Q: A phenylalanine on one of the target's strands lies against the first helix of a 94-residue minibinder. The target is a DUF1963 domain-containing protein from Planctomycetia, possibly just one domain of it.

The target sequence is: MDEFPEVKLLPADGREVSGDTKFGGRPQFVQSRNTPECCGRPMALLVQVDGLDFPEAGLPDSALAYLYVCRQCFQVSSDLQCM

The starting binder is: SKKELEEALRATIKYVLKEAEDLSPEEKRNLLIGIAIAGIPLLAILAGGKKSVKKSFKDTDGKTFDVSASIEDLDKPEDYKKNPEEFLKFIKIN

Structure prediction before any mutation:
């Protein structure tokens, strides 16, 4: 199985969040469903960050940001989707 | 730079998954979560955001991942190719 187990990530200060920030699992898209490919396969989601959940990350408020890794060659890729 | 941080993340992820043979599956999972958090500055660069990271996250079990580094500290790919475990020093898991 190529995807990492899904682990939701919360701010350590206990602030309430939407629950869209997570490690692993399948990417949750707000625009096109376009997982990047590497080595002939879809890349694995490493982390997905909701800009509303973590304003300290410096993302636009309506953005989801994605970090991907290839399980074959370990190349890293990033992408941003805005609502 | 963005490419240099991507190369540092690549080397460190490969180390955890392929070279660190003594790690349990849970230890690998926790380190990969920390590495992913350390990669958040890549996402901020796309948005024109901050060049440094100081983030504390917790998972649903209450485990805390403290990451504190500047982009200049994180994007040293030659150092991390030789000693990928050096990247892990920016990550504290409690």
């Amino acid at each position: 199985m190529d995807e990492f187990p899904e682990v939701k990530l919360l701010p350590a200060d206990g602030r309430e969040v939407s629950g869209d920030t997570k490690f692993g699992g399948r990417p949750q898209f707000v625009q096109s469903r376009n997982t990047p490919e590497c080595c002939g396969r879809p890349m694995a989601l490493l982390v997905q960050v909701d800009g509303l959940d973590f304003p300290e990350a410096g993302l636009p408020d309506s953005a989801l940001a994605y970090l991907y890794v290839c399980r074959q060659c370990f190349q890293v890729s990033s992408d941003l989707q805005c609502m | 730079s963005k490419k240099e941080l991507e190369e540092a993340l690549r080397a460190t992820i490969k180390y955890v998954l392929k070279e660190a043979e003594d790690l349990s599956p849970e230890e690998k999972r926790n380190l990969l979560i920390g590495i992913a958090i350390a990669g958040i500055p890549l996402l901020a660069i796309l948005a024109g955001g901050k060049k440094s990271v100081k983030k504390s996250f917790k998972d649903t079990d209450g485990k805390t991942f403290d990451v504190s580094a500047s982009i200049e500290d994180l994007d040293k790919p030659e150092d991390y190719k030789k000693n990928p475990e050096e990247f892990l020093k920016f990550i504290k898991i409690n």

How do they fit together?

A: Every structure here is a prediction, and every effect on binding is calculated rather than measured. That phenylalanine is target Phe74, and the binder's first helix runs past it and target Val76. The second helix covers a hydrophobic patch around target Phe23, Leu46 and Val47, while the first strand makes backbone hydrogen bonds with target Leu10 and Ala12. Each variant is compared with the working design, the best so far.

Q: What happens with Arg10 to Ile, Ile13 to Val and Leu17 to Tyr, all in the binder's first helix?

A: Computed binding goes down. All three new residues touch target Phe74, but isoleucine cannot replace arginine's hydrogen bond to the backbone of target Cys73, and the shorter Val13 no longer reaches target Val69. Either loss could matter.

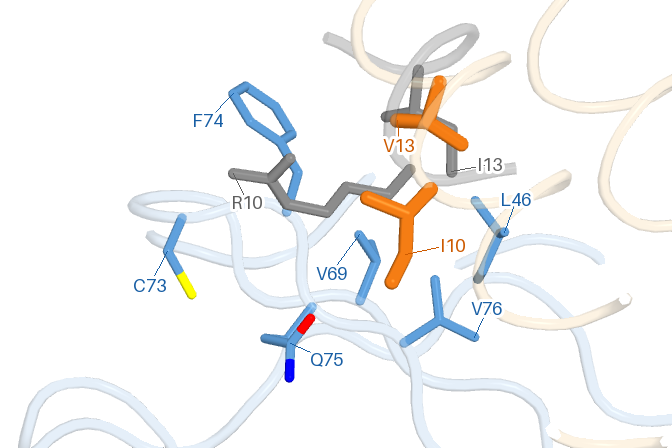
Arg10 to Ile and Ile13 to Val near target Val69, Cys73 and Phe74, with old side chains gray, new ones orange and target residues blue. Only one of the repeated predictions is pictured each time, with dashes for its possible hydrogen bonds; the text goes by what most predictions agree on, which may be fewer bonds.

Q: And Glu6 to Gln and Leu17 to Met, with Ala36 to Val in the second helix?

A: Predicted binding is much weaker. Met17 adds target Phe4 and Arg71, but binder positions 6 and 9 leave target Val76. Val36 keeps alanine's neighbors, so its branched side chain may crowd them and displace the binder.

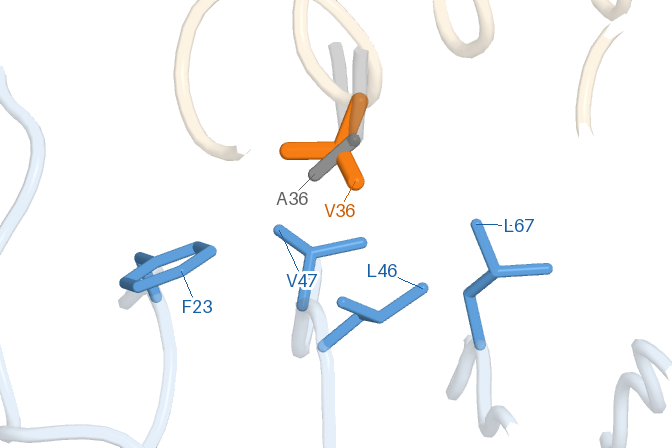
Ala36 to Val beside target Phe23, Leu46 and Val47.

Q: What about Ile13 to His, with Thr64 to Trp in the second strand?

A: This is a far poorer predicted binder, with no reliable placement on the target. Ile13 rests on target Val69 in the working design, a greasy setting that probably suits a polar ring badly. Thr64 only grazes target Ala12, though a bulky tryptophan there could also interfere.

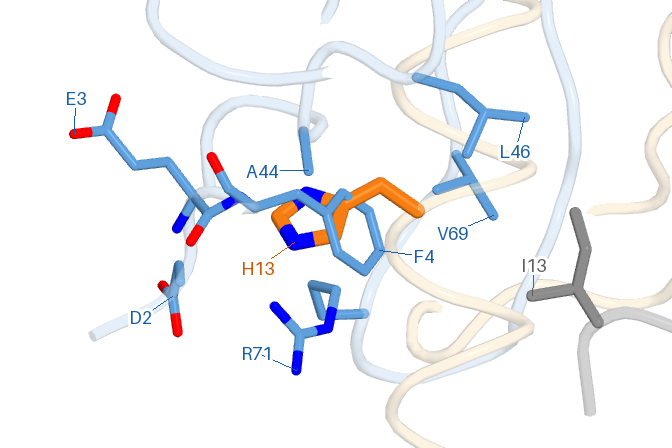
Ile13 to His near target Leu46 and Val69, with the variant laid onto the earlier design's pose.

Q: Suppose the edits are Glu6 to Pro, Ile37 to Glu, Lys55 to Phe and Phe57 to Arg?

A: Computed binding drops sharply, and the binder's position is too uncertain to assign contacts. Ile37 and Phe57 normally lie against target Leu9, with Phe57 also on target Phe54, so charges there would be costly to bury. Proline may also disturb the first helix.

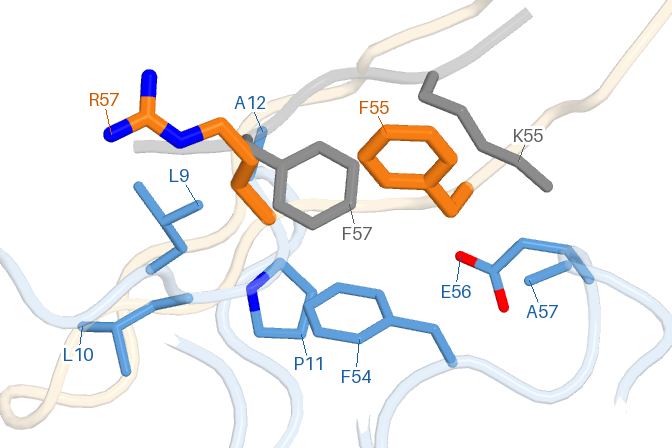
Lys55 to Phe and Phe57 to Arg near target Leu9, Phe54 and Glu56, with the variant laid onto the earlier design's pose.

Q: How about Lys18 to Glu in the first helix, with Lys55 to Met and Lys58 to Arg in the first strand?

A: Predicted binding is stronger, and this becomes the working design. Where Lys55 touches only target Glu56, methionine also meets target Phe54 and Ala57, plausibly a better use of that nonpolar surface. Glu18 stays on target Phe74, and Arg58 preserves the backbone bond to target Leu10. The credit cannot be divided among them.

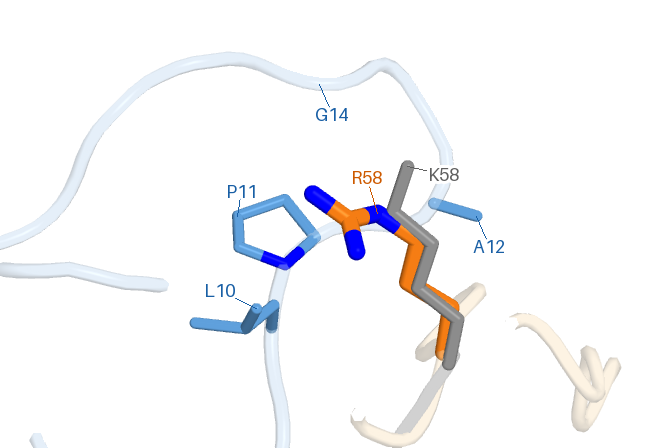
Lys58 to Arg beside target Leu10, Pro11 and Ala12.

Q: From there, what do Glu6 to Arg, Arg10 to Lys and Phe57 to Gly do?

A: Computed binding goes down. In the working design, Glu6 now hydrogen-bonds to target Ser78; arginine trades that for a bond to the backbone of target Val76. Lys10 loses the bond to target Cys73, and Gly57 has no side chain to cover target Leu9 and Phe54.

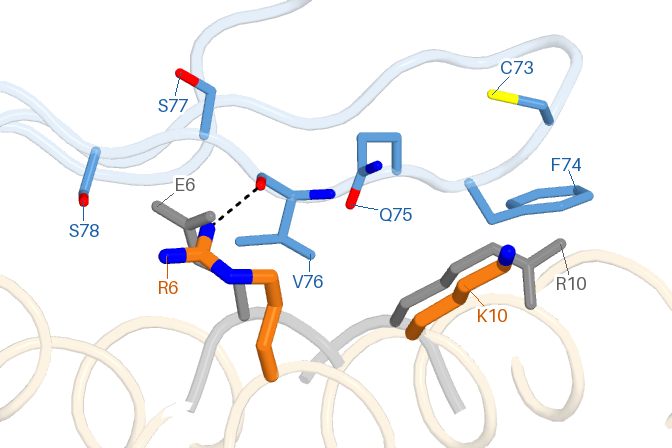
Glu6 to Arg and Arg10 to Lys along target Cys73 through Ser78.

Q: And Pro41 to Leu in the second helix, with Lys54 to Ser in the first strand?

A: The variant is a better predicted binder, so both edits carry forward. Pro41 makes no consistent contact, whereas leucine settles against target Ala57. Leucine also supplies the backbone amide hydrogen that proline lacks, which may steady the helix. Position 54 only brushes the target either way.

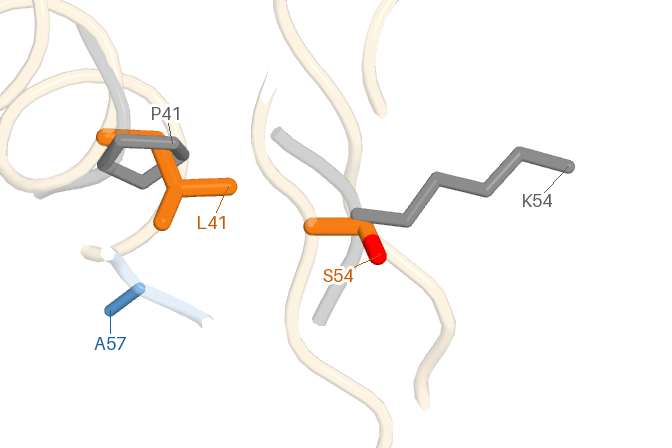
Lys54 to Ser and Pro41 to Leu near target Ala57.

Q: What comes of Ala8 to Ile, Lys14 to Arg, Ala38 to Ile and Glu85 to Lys?

A: Computed binding goes up, and all four join the working design. Only Arg14 consistently touches the target, lying on Phe74 as the lysine does. The others sit in the first, second and fifth helices. Binder Ile40 gains target Tyr66, but the contacts do not really explain the improvement.

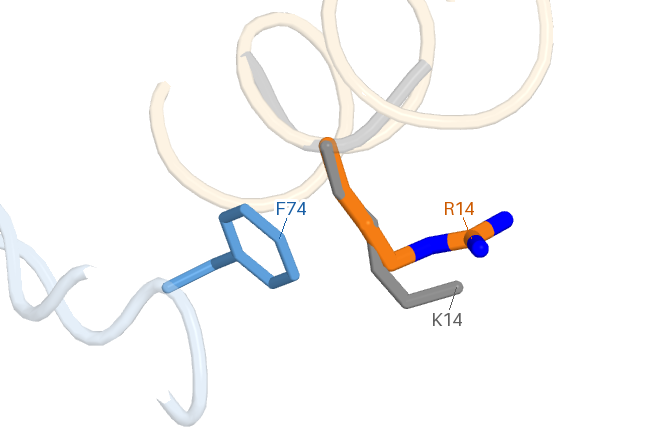
Lys14 to Arg beside target Phe74.

Q: What about Lys2 to Ala and Leu9 to Pro in the first helix, with Ile33 to Leu in the second?

A: Predicted binding is weaker. Ala2 gives up lysine's hydrogen bond to the backbone of target Ser78. Pro9 leaves target Leu67, scarcely reaches target Val76 and may bend the helix. Leu33 retains target Leu9 and Phe23, making it the least likely cause.

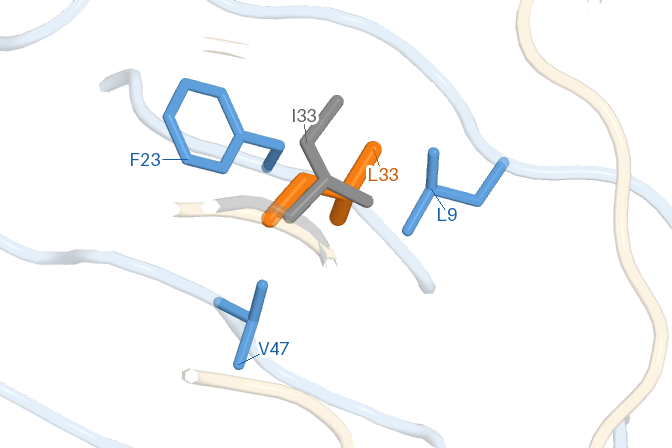
Ile33 to Leu near target Leu9, Phe23 and Val47.

Q: And the binder's Leu9 to Phe, together with Phe57 to Leu?

A: The result is a poorer predicted binder. Phe9 keeps target Val76 but loses target Leu67, and binder Ile13 slips off target Val69. Leu57 still meets target Leu9 and Phe54, though with less surface to offer. Shape seems to matter here as well as hydrophobicity.

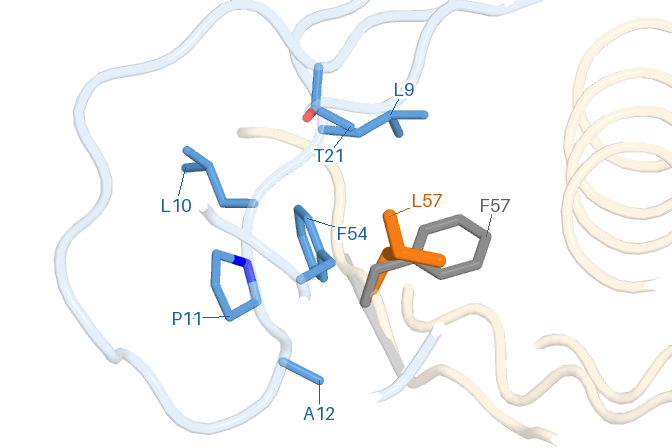
Phe57 to Leu near target Leu9 and Phe54.

Q: How do Leu17 to Asp and Arg58 to Val fare?

A: Computed binding falls. Asp17 remains against target Phe74, but a carboxylate is probably a poor partner for that ring's face. Val58 keeps the backbone pairing with target Leu10 while losing arginine's hydrogen bond to the backbone of target Pro11.

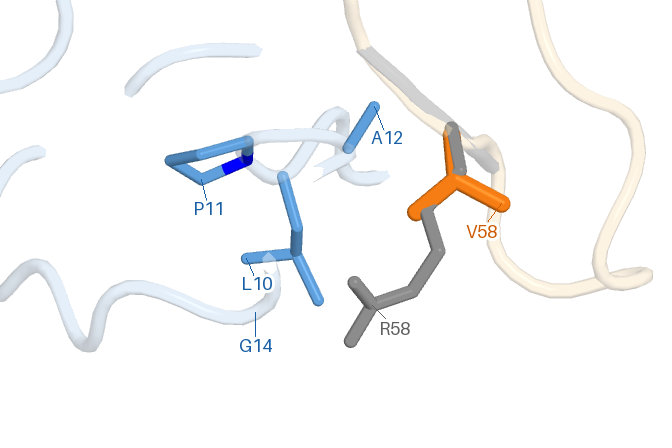
Arg58 to Val beside target Leu10, Pro11 and Ala12.

Q: What if the second helix takes Arg29 to Leu, Ala36 to Phe and Ala47 to Lys?

A: Predicted binding is far weaker. Each new residue touches more: Leu29 meets target Pro5 and Phe23, Phe36 adds target Leu67, and Lys47 adds target Leu80. Yet binder Leu9, Ile33 and Ile40 all lose partners, suggesting that the ring at 36 wedges the surfaces apart.

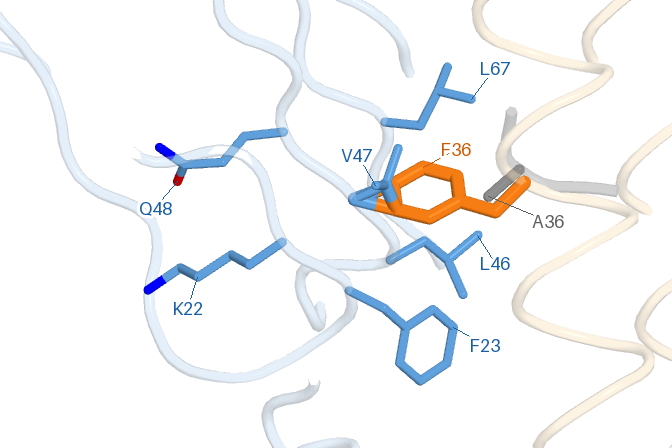
Ala36 to Phe among target Phe23, Leu46, Val47 and Leu67.

Q: And Ala36 to Lys, with Met55 to Leu and Ser56 to Glu?

A: Computed binding goes down steeply. Leu55 keeps target Phe54, and Glu56 keeps the backbone bond to target Ala12. The likelier problem is Lys36, which puts bulk and charge among target Phe23, Leu46 and Val47. Nearby, binder Leu32 loses target Phe4 and Phe23.

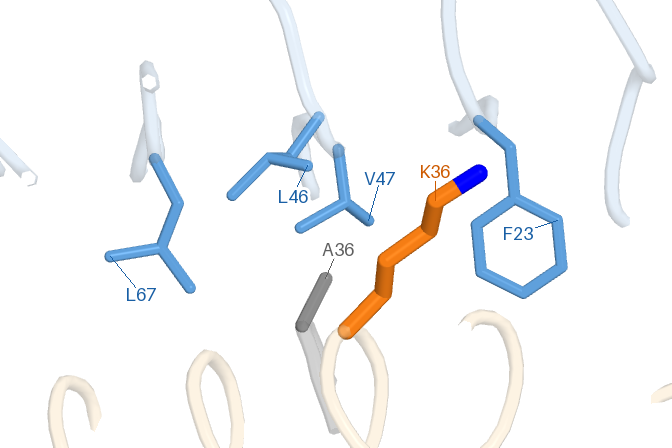
Ala36 to Lys among target Phe23, Leu46 and Val47.

Q: What follows from Glu6 to Tyr, Leu17 to Ile and Leu41 to His?

A: This variant is a poorer predicted binder. Tyr6 still hydrogen-bonds to target Ser78, but binder Lys2 loses its hold on that serine. Ile17 keeps target Phe74 and adds target Phe4, while the more polar His41 leaves target Ala57. The losses apparently outweigh the gain.

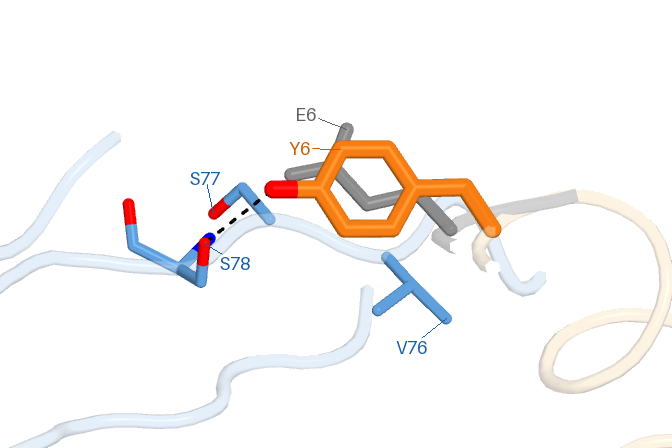
Glu6 to Tyr along target Val76, Ser77 and Ser78.

Q: How about Arg10 to Met, Ala36 to Val and Leu41 to Gln?

A: Predicted binding is much weaker. Met10 lies on target Phe74 and Gln75 without the bond to target Cys73, and Gln41 only skims target Ala57. Val36 adds target Phe23, but binder Ile13 again leaves target Val69, consistent with crowding at 36.

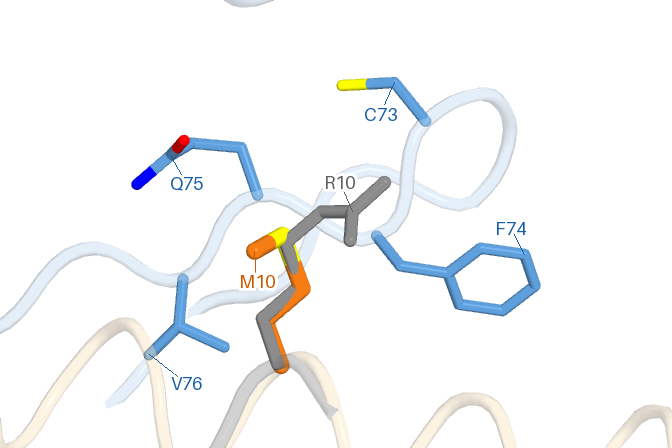
Arg10 to Met beside target Cys73, Phe74 and Gln75.

Q: And Leu32 to Val with Ala36 to Gly?

A: Computed binding is essentially unchanged, and the working design stays. Val32 exchanges target Phe4 for target Leu46. Gly36 makes only slight contact, while binder Ile37 picks up target Val47. Removing bulk here appears easier to accommodate than adding it.

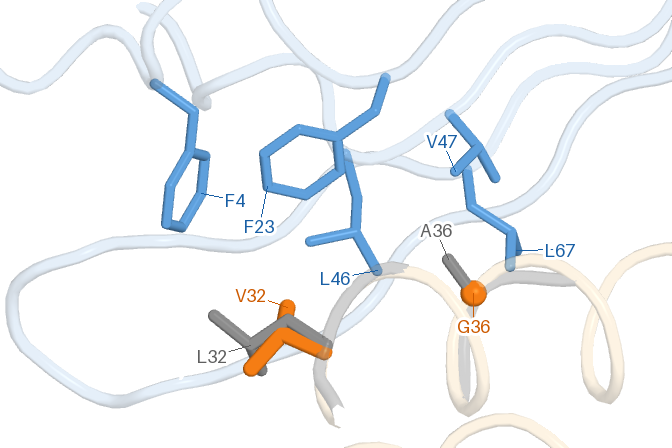
Leu32 to Val and Ala36 to Gly near target Phe4, Phe23, Leu46 and Val47.

Q: What about the binder's Leu9 to Lys, Arg10 to Lys, Leu43 to Phe and Lys50 to Gln?

A: This is a much poorer predicted binder. Lys9 loses target Leu67, Lys10 loses target Cys73 and Gln75, and binder Lys2 and Glu6 shed contacts too, as though the first helix is loosening. Phe43 in the second helix adds target Asp79, while loop position 50 remains marginal.

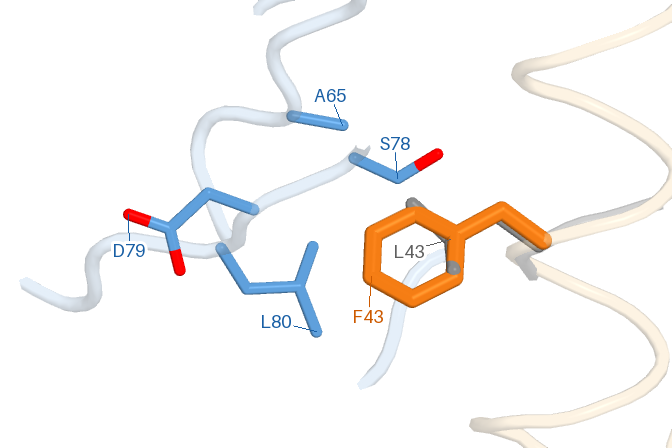
Leu43 to Phe beside target Ser78, Asp79 and Leu80.

Q: Which design comes out best?

A: It combines Ala8 to Ile, Lys14 to Arg, Lys18 to Glu, Ala38 to Ile, Pro41 to Leu, Lys54 to Ser, Lys55 to Met, Lys58 to Arg and Glu85 to Lys. Its predicted binding is far stronger than the starting design's, and its interface is confidently modelled.

Its sequence is: SKKELEEILRATIRYVLEEAEDLSPEEKRNLLIGIAIIGILLLAILAGGKKSVSMSFRDTDGKTFDVSASIEDLDKPEDYKKNPKEFLKFIKIN

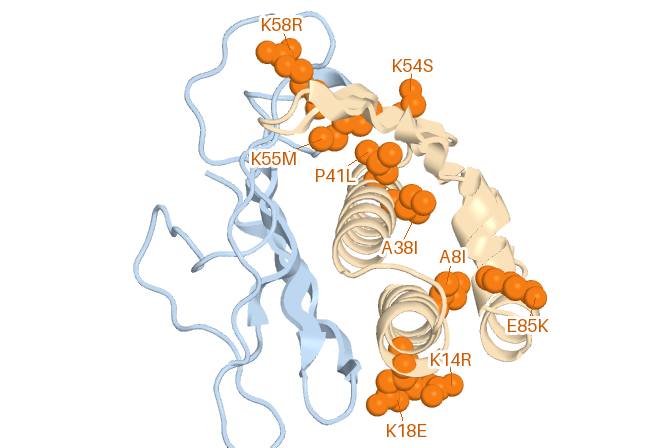
The whole final complex, with the target pale blue, the binder pale orange and side chains that differ from the start as orange spheres.

Q: So what does this target want from a binder?

A: The edits come in groups, so each preference is an inference. In the first helix, the predictions favor aliphatic Leu9, Ile13 and Leu17 against target Val76, Val69 and Phe74. Around them they favor hydrogen bonds, from Lys2 and Glu6 to target Ser78 and from Arg10 to the backbone of target Cys73.

In the second helix, they favor alanine or perhaps glycine at 36, facing target Leu46 and Val47, flanked by hydrophobic side chains at 32, 33, 37 and 40, with Leu41 on target Ala57. The first strand does best paired with the backbone of target Leu10 and Ala12, with Met55 and Phe57 covering target Phe54 and Arg58 reaching target Pro11.

The predictions argue against anything larger than alanine at 36, replacing Arg10, proline in the first helix, and polar or charged side chains at binder positions 9, 13, 17, 37, 41 and 57.